# Editing a nanobody against a Planctomycetales stress protein

The target was a stress protein from Planctomycetales, or possibly one domain of it: MAVQHMVWIRFKPEVSPERIRDHLDNLRSVRDRVPGVVELVIGENFTDRADGYTHGMIVTFNDRASLESYLPHPEHVKAAGPLRDDAQLMAMDIEH

The starting nanobody, numbered sequentially along its chain, was: QVQLVESGGGLVQAGGSLRLSCAASRRTLYIYETAWFRQAPGKEREFVAKIKSYDDSTTYGDSVKGRFTISRDKGKNTVYLQMDSLKPEDTAVYYCAADAWDIRGGYLDEYDYWGQGTQVTVSS

Predicted complex (target, then binder):
Amino acid sequence: MAVQHMVWIRFKPEVSPERIRDHLDNLRSVRDRVPGVVELVIGENFTDRADGYTHGMIVTFNDRASLESYLPHPEHVKAAGPLRDDAQLMAMDIEH
Amino acid sequence: QVQLVESGGGLVQAGGSLRLSCAASRRTLYIYETAWFRQAPGKEREFVAKIKSYDDSTTYGDSVKGRFTISRDKGKNTVYLQMDSLKPEDTAVYYCAADAWDIRGGYLDEYDYWGQGTQVTVSS
């Protein structure tokens, strides 16, 4: 069953637009560096229903095992760690 | 259930050393940051040290800087606190706490998981 890993991102007020762009580019690069990622999309929220979260990311995997391998993967951690320093994150995972 | 389990506490003479360990009960727990706190009777909880998993960067409280060292074992998901040059003032219950990747970082001063604590007693 496919897995959708959904992340809501709310950057802290002091984080510059340039640094935000750097985070987004770094996260996009994870797609090519981590085995098992089927698709990765990330973008700016364009509605006002997200309780102040400004960006969203969806990562698609073939199964739960691929998600479990992705989370501790060094290339993911290199991107997610600095992101966690600069943003509030919320995540949800579903199967379909 | 995920639990943090501290070990290594005990009674030690002033000037001595102890090494505390903090292990997660579930090996698949993805840790962003682990911290040690301490609380003596009648006092507020005091930050001791923290370590980030993604770059092993560390931060220490002023009262322990130079005497305590936090480290981690990447293979075991275990964090250590090496306590050297212990003083009677270091007597407290020591708690480990952790934030994980799979938990919302909604509260800046609050960690997702806490251990039950281990007693450290330093006699003069």

All structures and outcomes described here came from computation, and no affinity was measured.

## CDR1, CDR2 and the helix bearing R84 and D85

The first variant combined Y30F, Y32N and R104Y. In the starting nanobody, which served as the first template, Y30 lay against target P72, Y32 rested on R84 and hydrogen-bonded to D85, and R104 touched M90. The variant came out behind in the prediction and was set aside. It could not be placed reliably on the target. Shortening residue 32 may have cost support at the helix, but the edits were not tested separately.

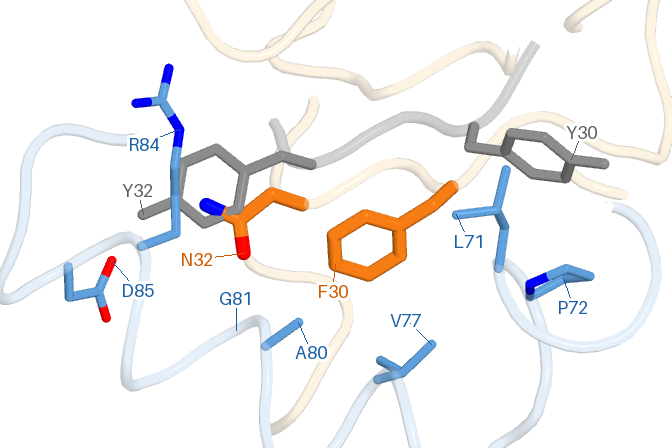
Y30F and Y32N near target P72, R84 and D85, with old side chains in gray, new ones in orange and target residues in blue. Dashes in these pictures mark polar contacts in a single prediction; only those that persist from model to model count as bonds in the text.

Next came Y54H and L108F. Binder Y54 covered target G81, P82 and D85 and hydrogen-bonded to D85, while L108 had no lasting contact. Predicted affinity was higher, and this variant became the template. H54 kept the tyrosine's contacts, and F108 reached target Q88. The pose shifted, bringing binder D55 near the like charge of D85. The added packing may have outweighed that repulsion, although neither edit was isolated.

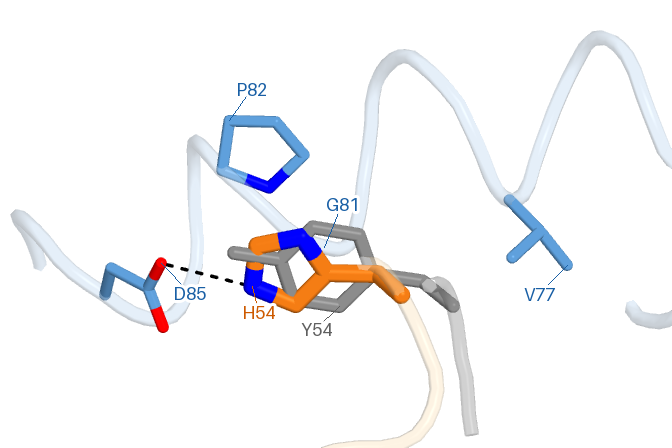
Y54H beside target V77, G81, P82 and D85.

Y32W and D99N altered binder Y32, which met target R84 and D85, and D99, which formed a salt bridge with R84. This variant scored below the template. W32 still leaned on R84 but lost the hydrogen bond to D85, and neutral N99 only grazed R84. Either lost polar interaction could explain the decline.

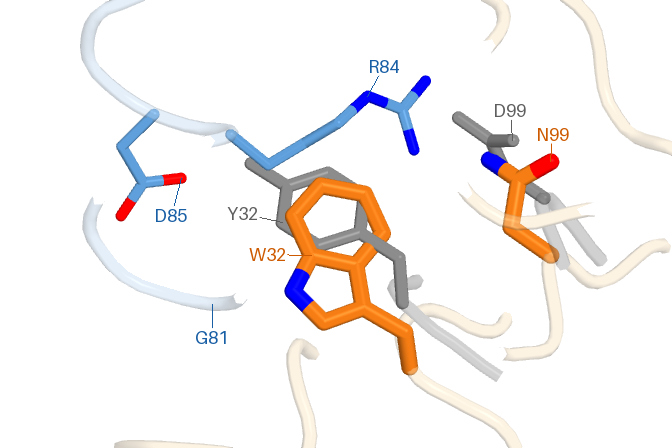
Y32W and D99N near target G81, R84 and D85.

## CDR3 along the strand, CDR2 along the helix

The next variant joined the reversion H54Y to D102F and I103K. Binder H54 sat on target G81, P82 and D85, D102 only brushed L71, and I103 had no regular partner. By the model, the variant was more likely to bind, and all three edits were carried forward.

In a shifted pose, F102 lay across target L89, M90 and A91, while K103 rested on Q88 and made a backbone-to-backbone hydrogen bond with L89. Y54 kept the bond to D85 and added V77, and binder A100 and W101 gained backbone hydrogen bonds to R84. Binder D55 no longer sat near D85, though Y30 lost contact with target V77 and W101 with H76. An aromatic ring plausibly suited the nonpolar strand residues better than a carboxylate, but the credit belonged to the edits as a group.

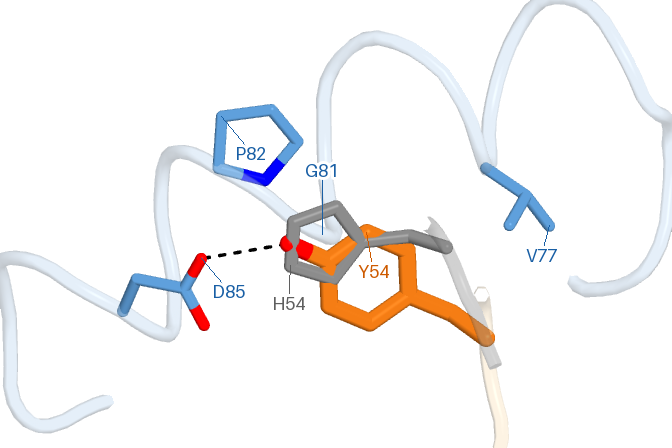
H54Y beside target V77, G81, P82 and D85.

F108D alone replaced the binder ring that lay against target R10 and Q88. Predicted affinity was about the same, and the template kept F108. The aspartate made only glancing contact with Q88, which suggested that the ring's packing contributed little in this setting.

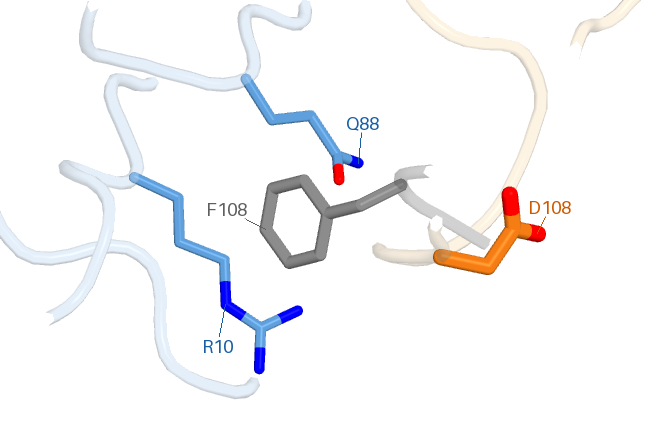
F108D with target R10 and Q88.

Y30K, Y54V, F102I and G105F were then made together. Binder Y54 held the target helix and F102 the strand from L89 to A91, whereas Y30 and G105 merely skimmed L71 and Q88, respectively. The variant fell far behind in the prediction, and no dependable pose emerged. Valine and isoleucine are nonpolar but shorter than the rings they replaced, so packing at both helix and strand may have suffered.

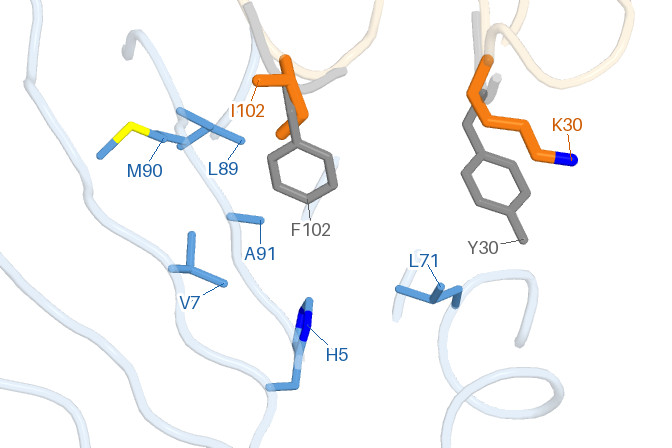
F102I and Y30K with target H5, V7, L71 and L89 to A91.

Another variant carried K52Y, Y54V, F102S and G106I. Binder K52 formed a salt bridge with target D85, Y54 hydrogen-bonded to the same residue, F102 covered the strand, and G106 lightly touched R10 and Q88. These edits were expected to reduce affinity sharply. The model found no convincing placement, perhaps because D85 lost polar partners while a small serine left the strand uncovered.

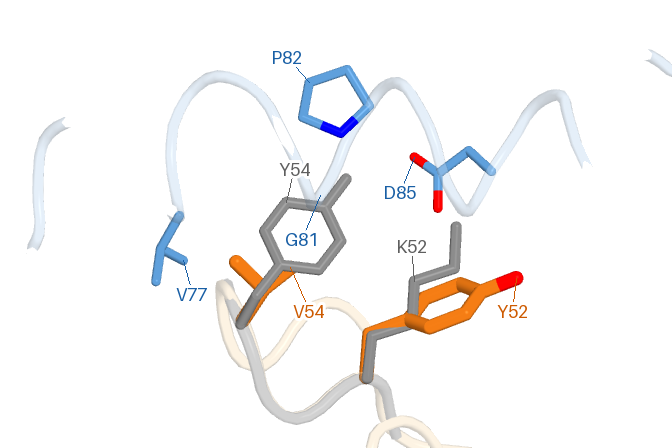
Y54V and K52Y, laid onto the template's pose, near target V77, G81, P82 and D85.

Y32E, K52N and F102L changed binder Y32 and K52, both partners of target D85, along with the ring on L89, M90 and A91. The result scored far below the template, and its binding geometry was unresolved. Removing a positive charge and adding a negative one near D85 would probably be unfavorable, though the leucine may also have contributed.

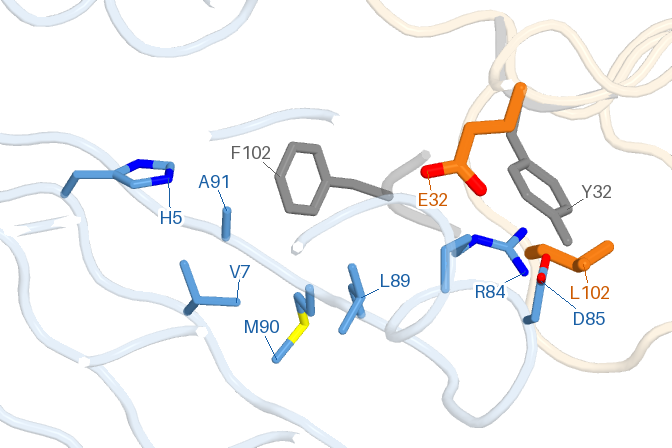
F102L and Y32E, laid onto the template's pose, near target H5, V7, R84, D85 and L89 to A91.

K52N, D99F, A100Y and F102Q followed. Binder K52 and D99 were paired with the opposite charges of target D85 and R84, the A100 backbone bonded to R84, and F102 lay on the strand. The model judged this variant much less likely to bind and gave it no reliable pose. Lost salt bridges, added bulk near R84 and a polar residue at 102 were all possible causes.

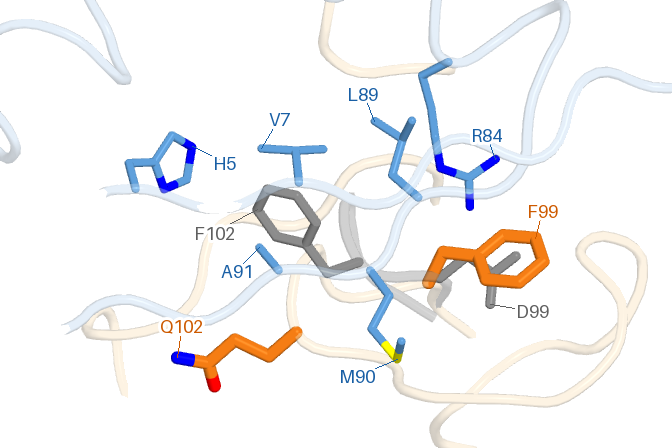
F102Q and D99F, laid onto the template's pose, near target H5, V7, R84 and L89 to A91.

## Around Q88, R10 and the neighboring helix

G105T gave a side chain to a binder glycine that scarcely met target Q88. The variant came out level in the prediction, so G105 stayed. T105 made a backbone hydrogen bond to Q88, but the new contact brought no evident benefit. Such bonds often just replace bonds to water.

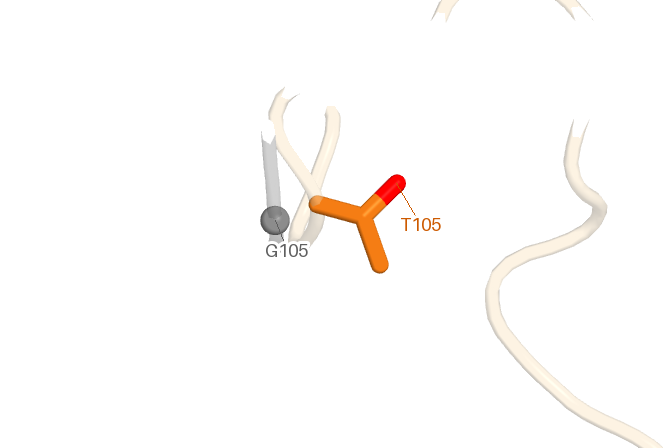
G105T, with no target residue near enough to be drawn.

K52Y, Y54F and G105L altered the binder's salt bridge to target D85, the tyrosine hydrogen-bonded to D85, and the glycine beside Q88. Predicted affinity was far lower, with no trustworthy pose. Phenylalanine keeps the ring but lacks the hydroxyl, so the combined loss of polar partners for D85 was a reasonable explanation. An effect of L105 could not be excluded.

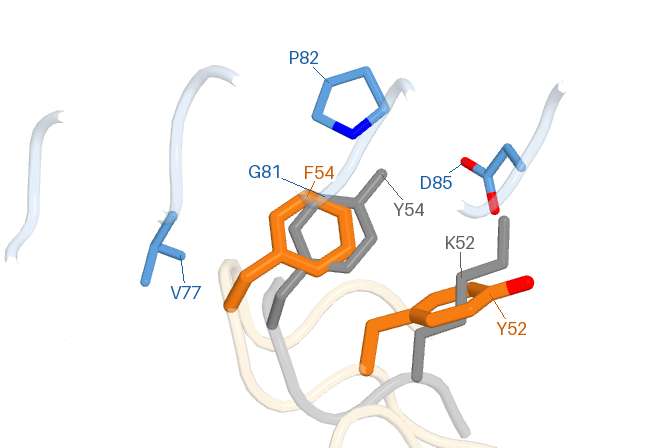
Y54F and K52Y beside target V77, G81, P82 and D85.

F108W enlarged the binder ring resting on target R10 and Q88. It scored about even with the template and was not kept. The tryptophan spread onto target F11, K12 and A87 as well, yet this broader contact gave no clear gain. As with F108D, ring packing here appeared to matter little.

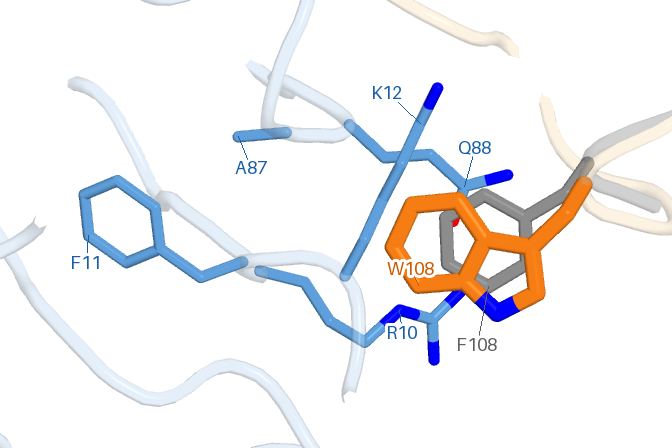
F108W with target R10, F11, K12, A87 and Q88.

## The helix from A80 to D85 and the adjoining strands

W101N, F102M, G105A and F108L all fell in CDR3. Binder W101 lay over target A80, G81 and R84, with its backbone bonded to R84. F102 covered L89 to A91, G105 grazed Q88, and F108 met R10 and Q88. The variant came out far behind in the prediction and could not be positioned with confidence. Since position 108 had tolerated losing its ring, the neighboring aromatics at 101 and 102 seemed the likelier costly losses.

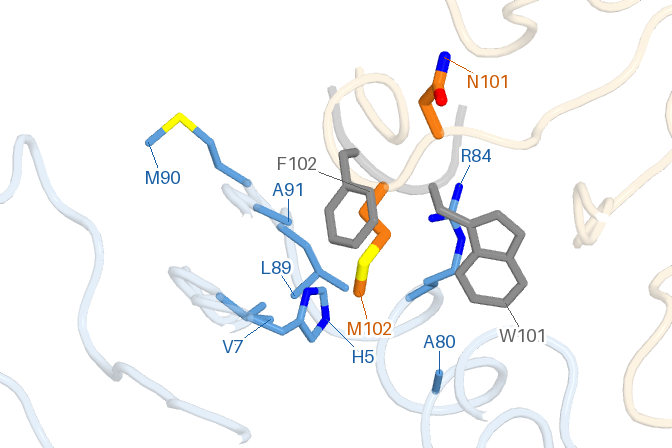
F102M and W101N near target H5, V7, A80, R84 and L89 to A91.

W101Y alone put a smaller aromatic residue in place of the tryptophan on target A80, G81 and R84. This edit was expected to enhance affinity, and it entered the template. Y101 preserved that packing and the backbone bond to R84. Elsewhere, binder Y30 settled against target H76 and hydrogen-bonded to it and to the backbone of L71. The smaller ring may have let CDR1 sit closer while still covering the helix.

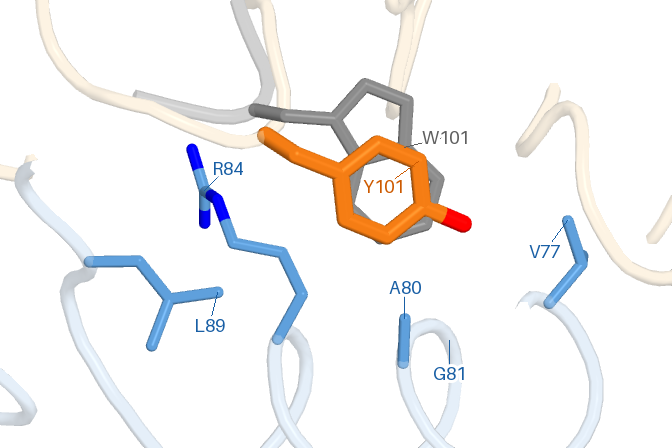
W101Y with target V77, A80, G81, R84 and L89.

K52Y was then made by itself, replacing the lysine that paired with target D85. By the model, this variant was less likely to bind, and K52 was retained. Y52 hardly reached D85. This isolated edit pointed to a real contribution from the salt bridge, consistent with the earlier combinations that had removed K52.

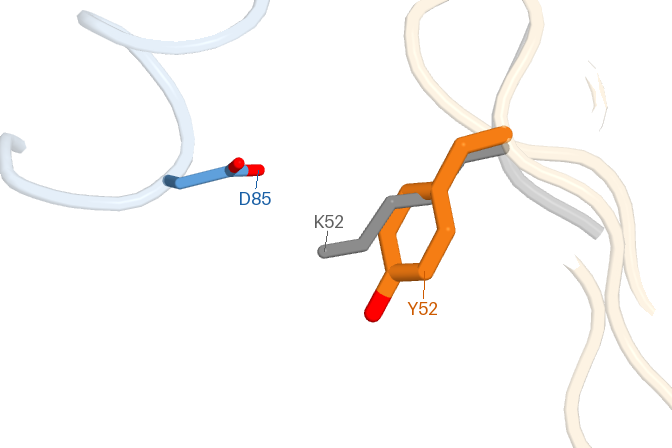
K52Y beside target D85.

D99Q, A100E, F108D and D112Y came as a set. Binder D99 formed a salt bridge with target R84, the A100 backbone bonded to the same arginine, F108 rested on Q88, and D112 had no persistent contact. The variant scored above the template and replaced it.

Q99 hydrogen-bonded to R84, and E100 kept the backbone bond. D108 formed a salt bridge with target R10 and both touched and hydrogen-bonded to Q88. Y112 found no steady partner, and binder Y30 lost its packing on H76. The new charge pair may have helped, but F108D alone had been neutral, so any benefit seemed to depend on its surroundings. A charge at 99 was evidently dispensable here, and glutamine may have reached R84 where the shorter asparagine barely could.

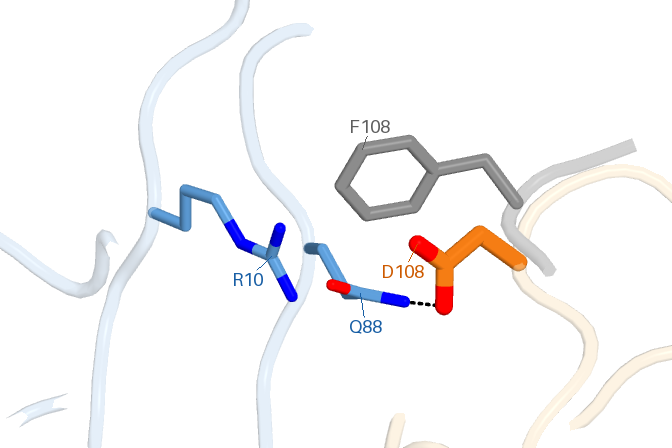
F108D near target R10 and Q88.

Y32L, Y54L, Y101D and F102L each removed an aromatic ring. Binder Y32 and Y54 lay on the helix and hydrogen-bonded to target D85, Y101 covered A80, G81 and R84, and F102 now spanned H5, V7 and L89 to A91. Predicted affinity dropped steeply, and the template stood. No credible pose was found. Leucine offers neither a flat face nor a hydroxyl, and aspartate has little nonpolar surface, so both packing and hydrogen bonding probably suffered.

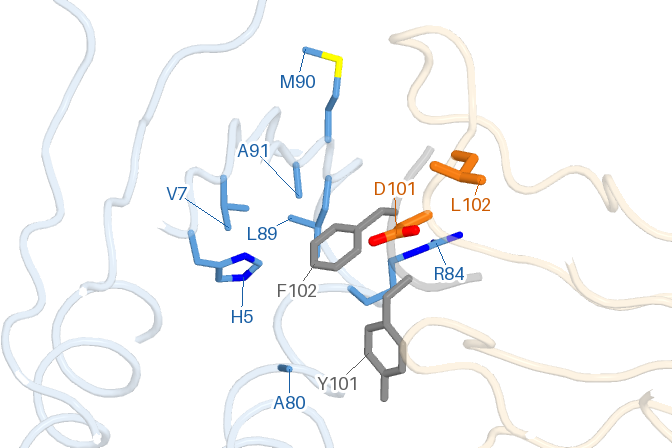
F102L and Y101D, laid onto the template's pose, near target H5, V7, A80, R84 and L89 to A91.

## The interface as a whole

The best design carried D99Q, A100E, W101Y, D102F, I103K, L108D and D112Y, with position 54 back at tyrosine. It came out far ahead of the starting nanobody in the prediction, and its interface was modelled with confidence.

Its sequence was: QVQLVESGGGLVQAGGSLRLSCAASRRTLYIYETAWFRQAPGKEREFVAKIKSYDDSTTYGDSVKGRFTISRDKGKNTVYLQMDSLKPEDTAVYYCAAQEYFKRGGYDDEYYYWGQGTQVTVSS

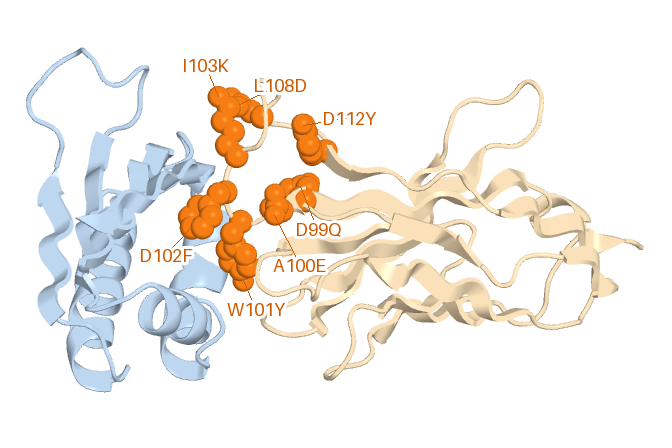
The final complex, with the target in pale blue, the binder in pale orange and side chains that differ from the start as orange spheres.

The predictions favored a binder that held the target's helix and adjoining strands together. At the helix, they favored a positive K52 and hydrogen-bonding rings at 32 and 54 around target D85. Tyrosine served at both, and histidine made similar contacts at 54. Target R84 was met by a polar side chain at 99 and the backbone of 100 and 101, with tyrosine preferred to tryptophan at 101.

At the strands, the favored design laid F102 across target H5, V7 and L89 to A91, and paired the backbone of 103 with L89. Position 108 was tolerant, with aspartate able to engage target R10 in the final setting, while a larger ring there or threonine at 105 added no predicted benefit.

The predictions disfavored removing K52, as well as combinations that stripped D85 of its partners or put nonaromatic residues at 32, 54, 101 or 102. The case for keeping those rings came from grouped edits, so their individual contributions remained uncertain.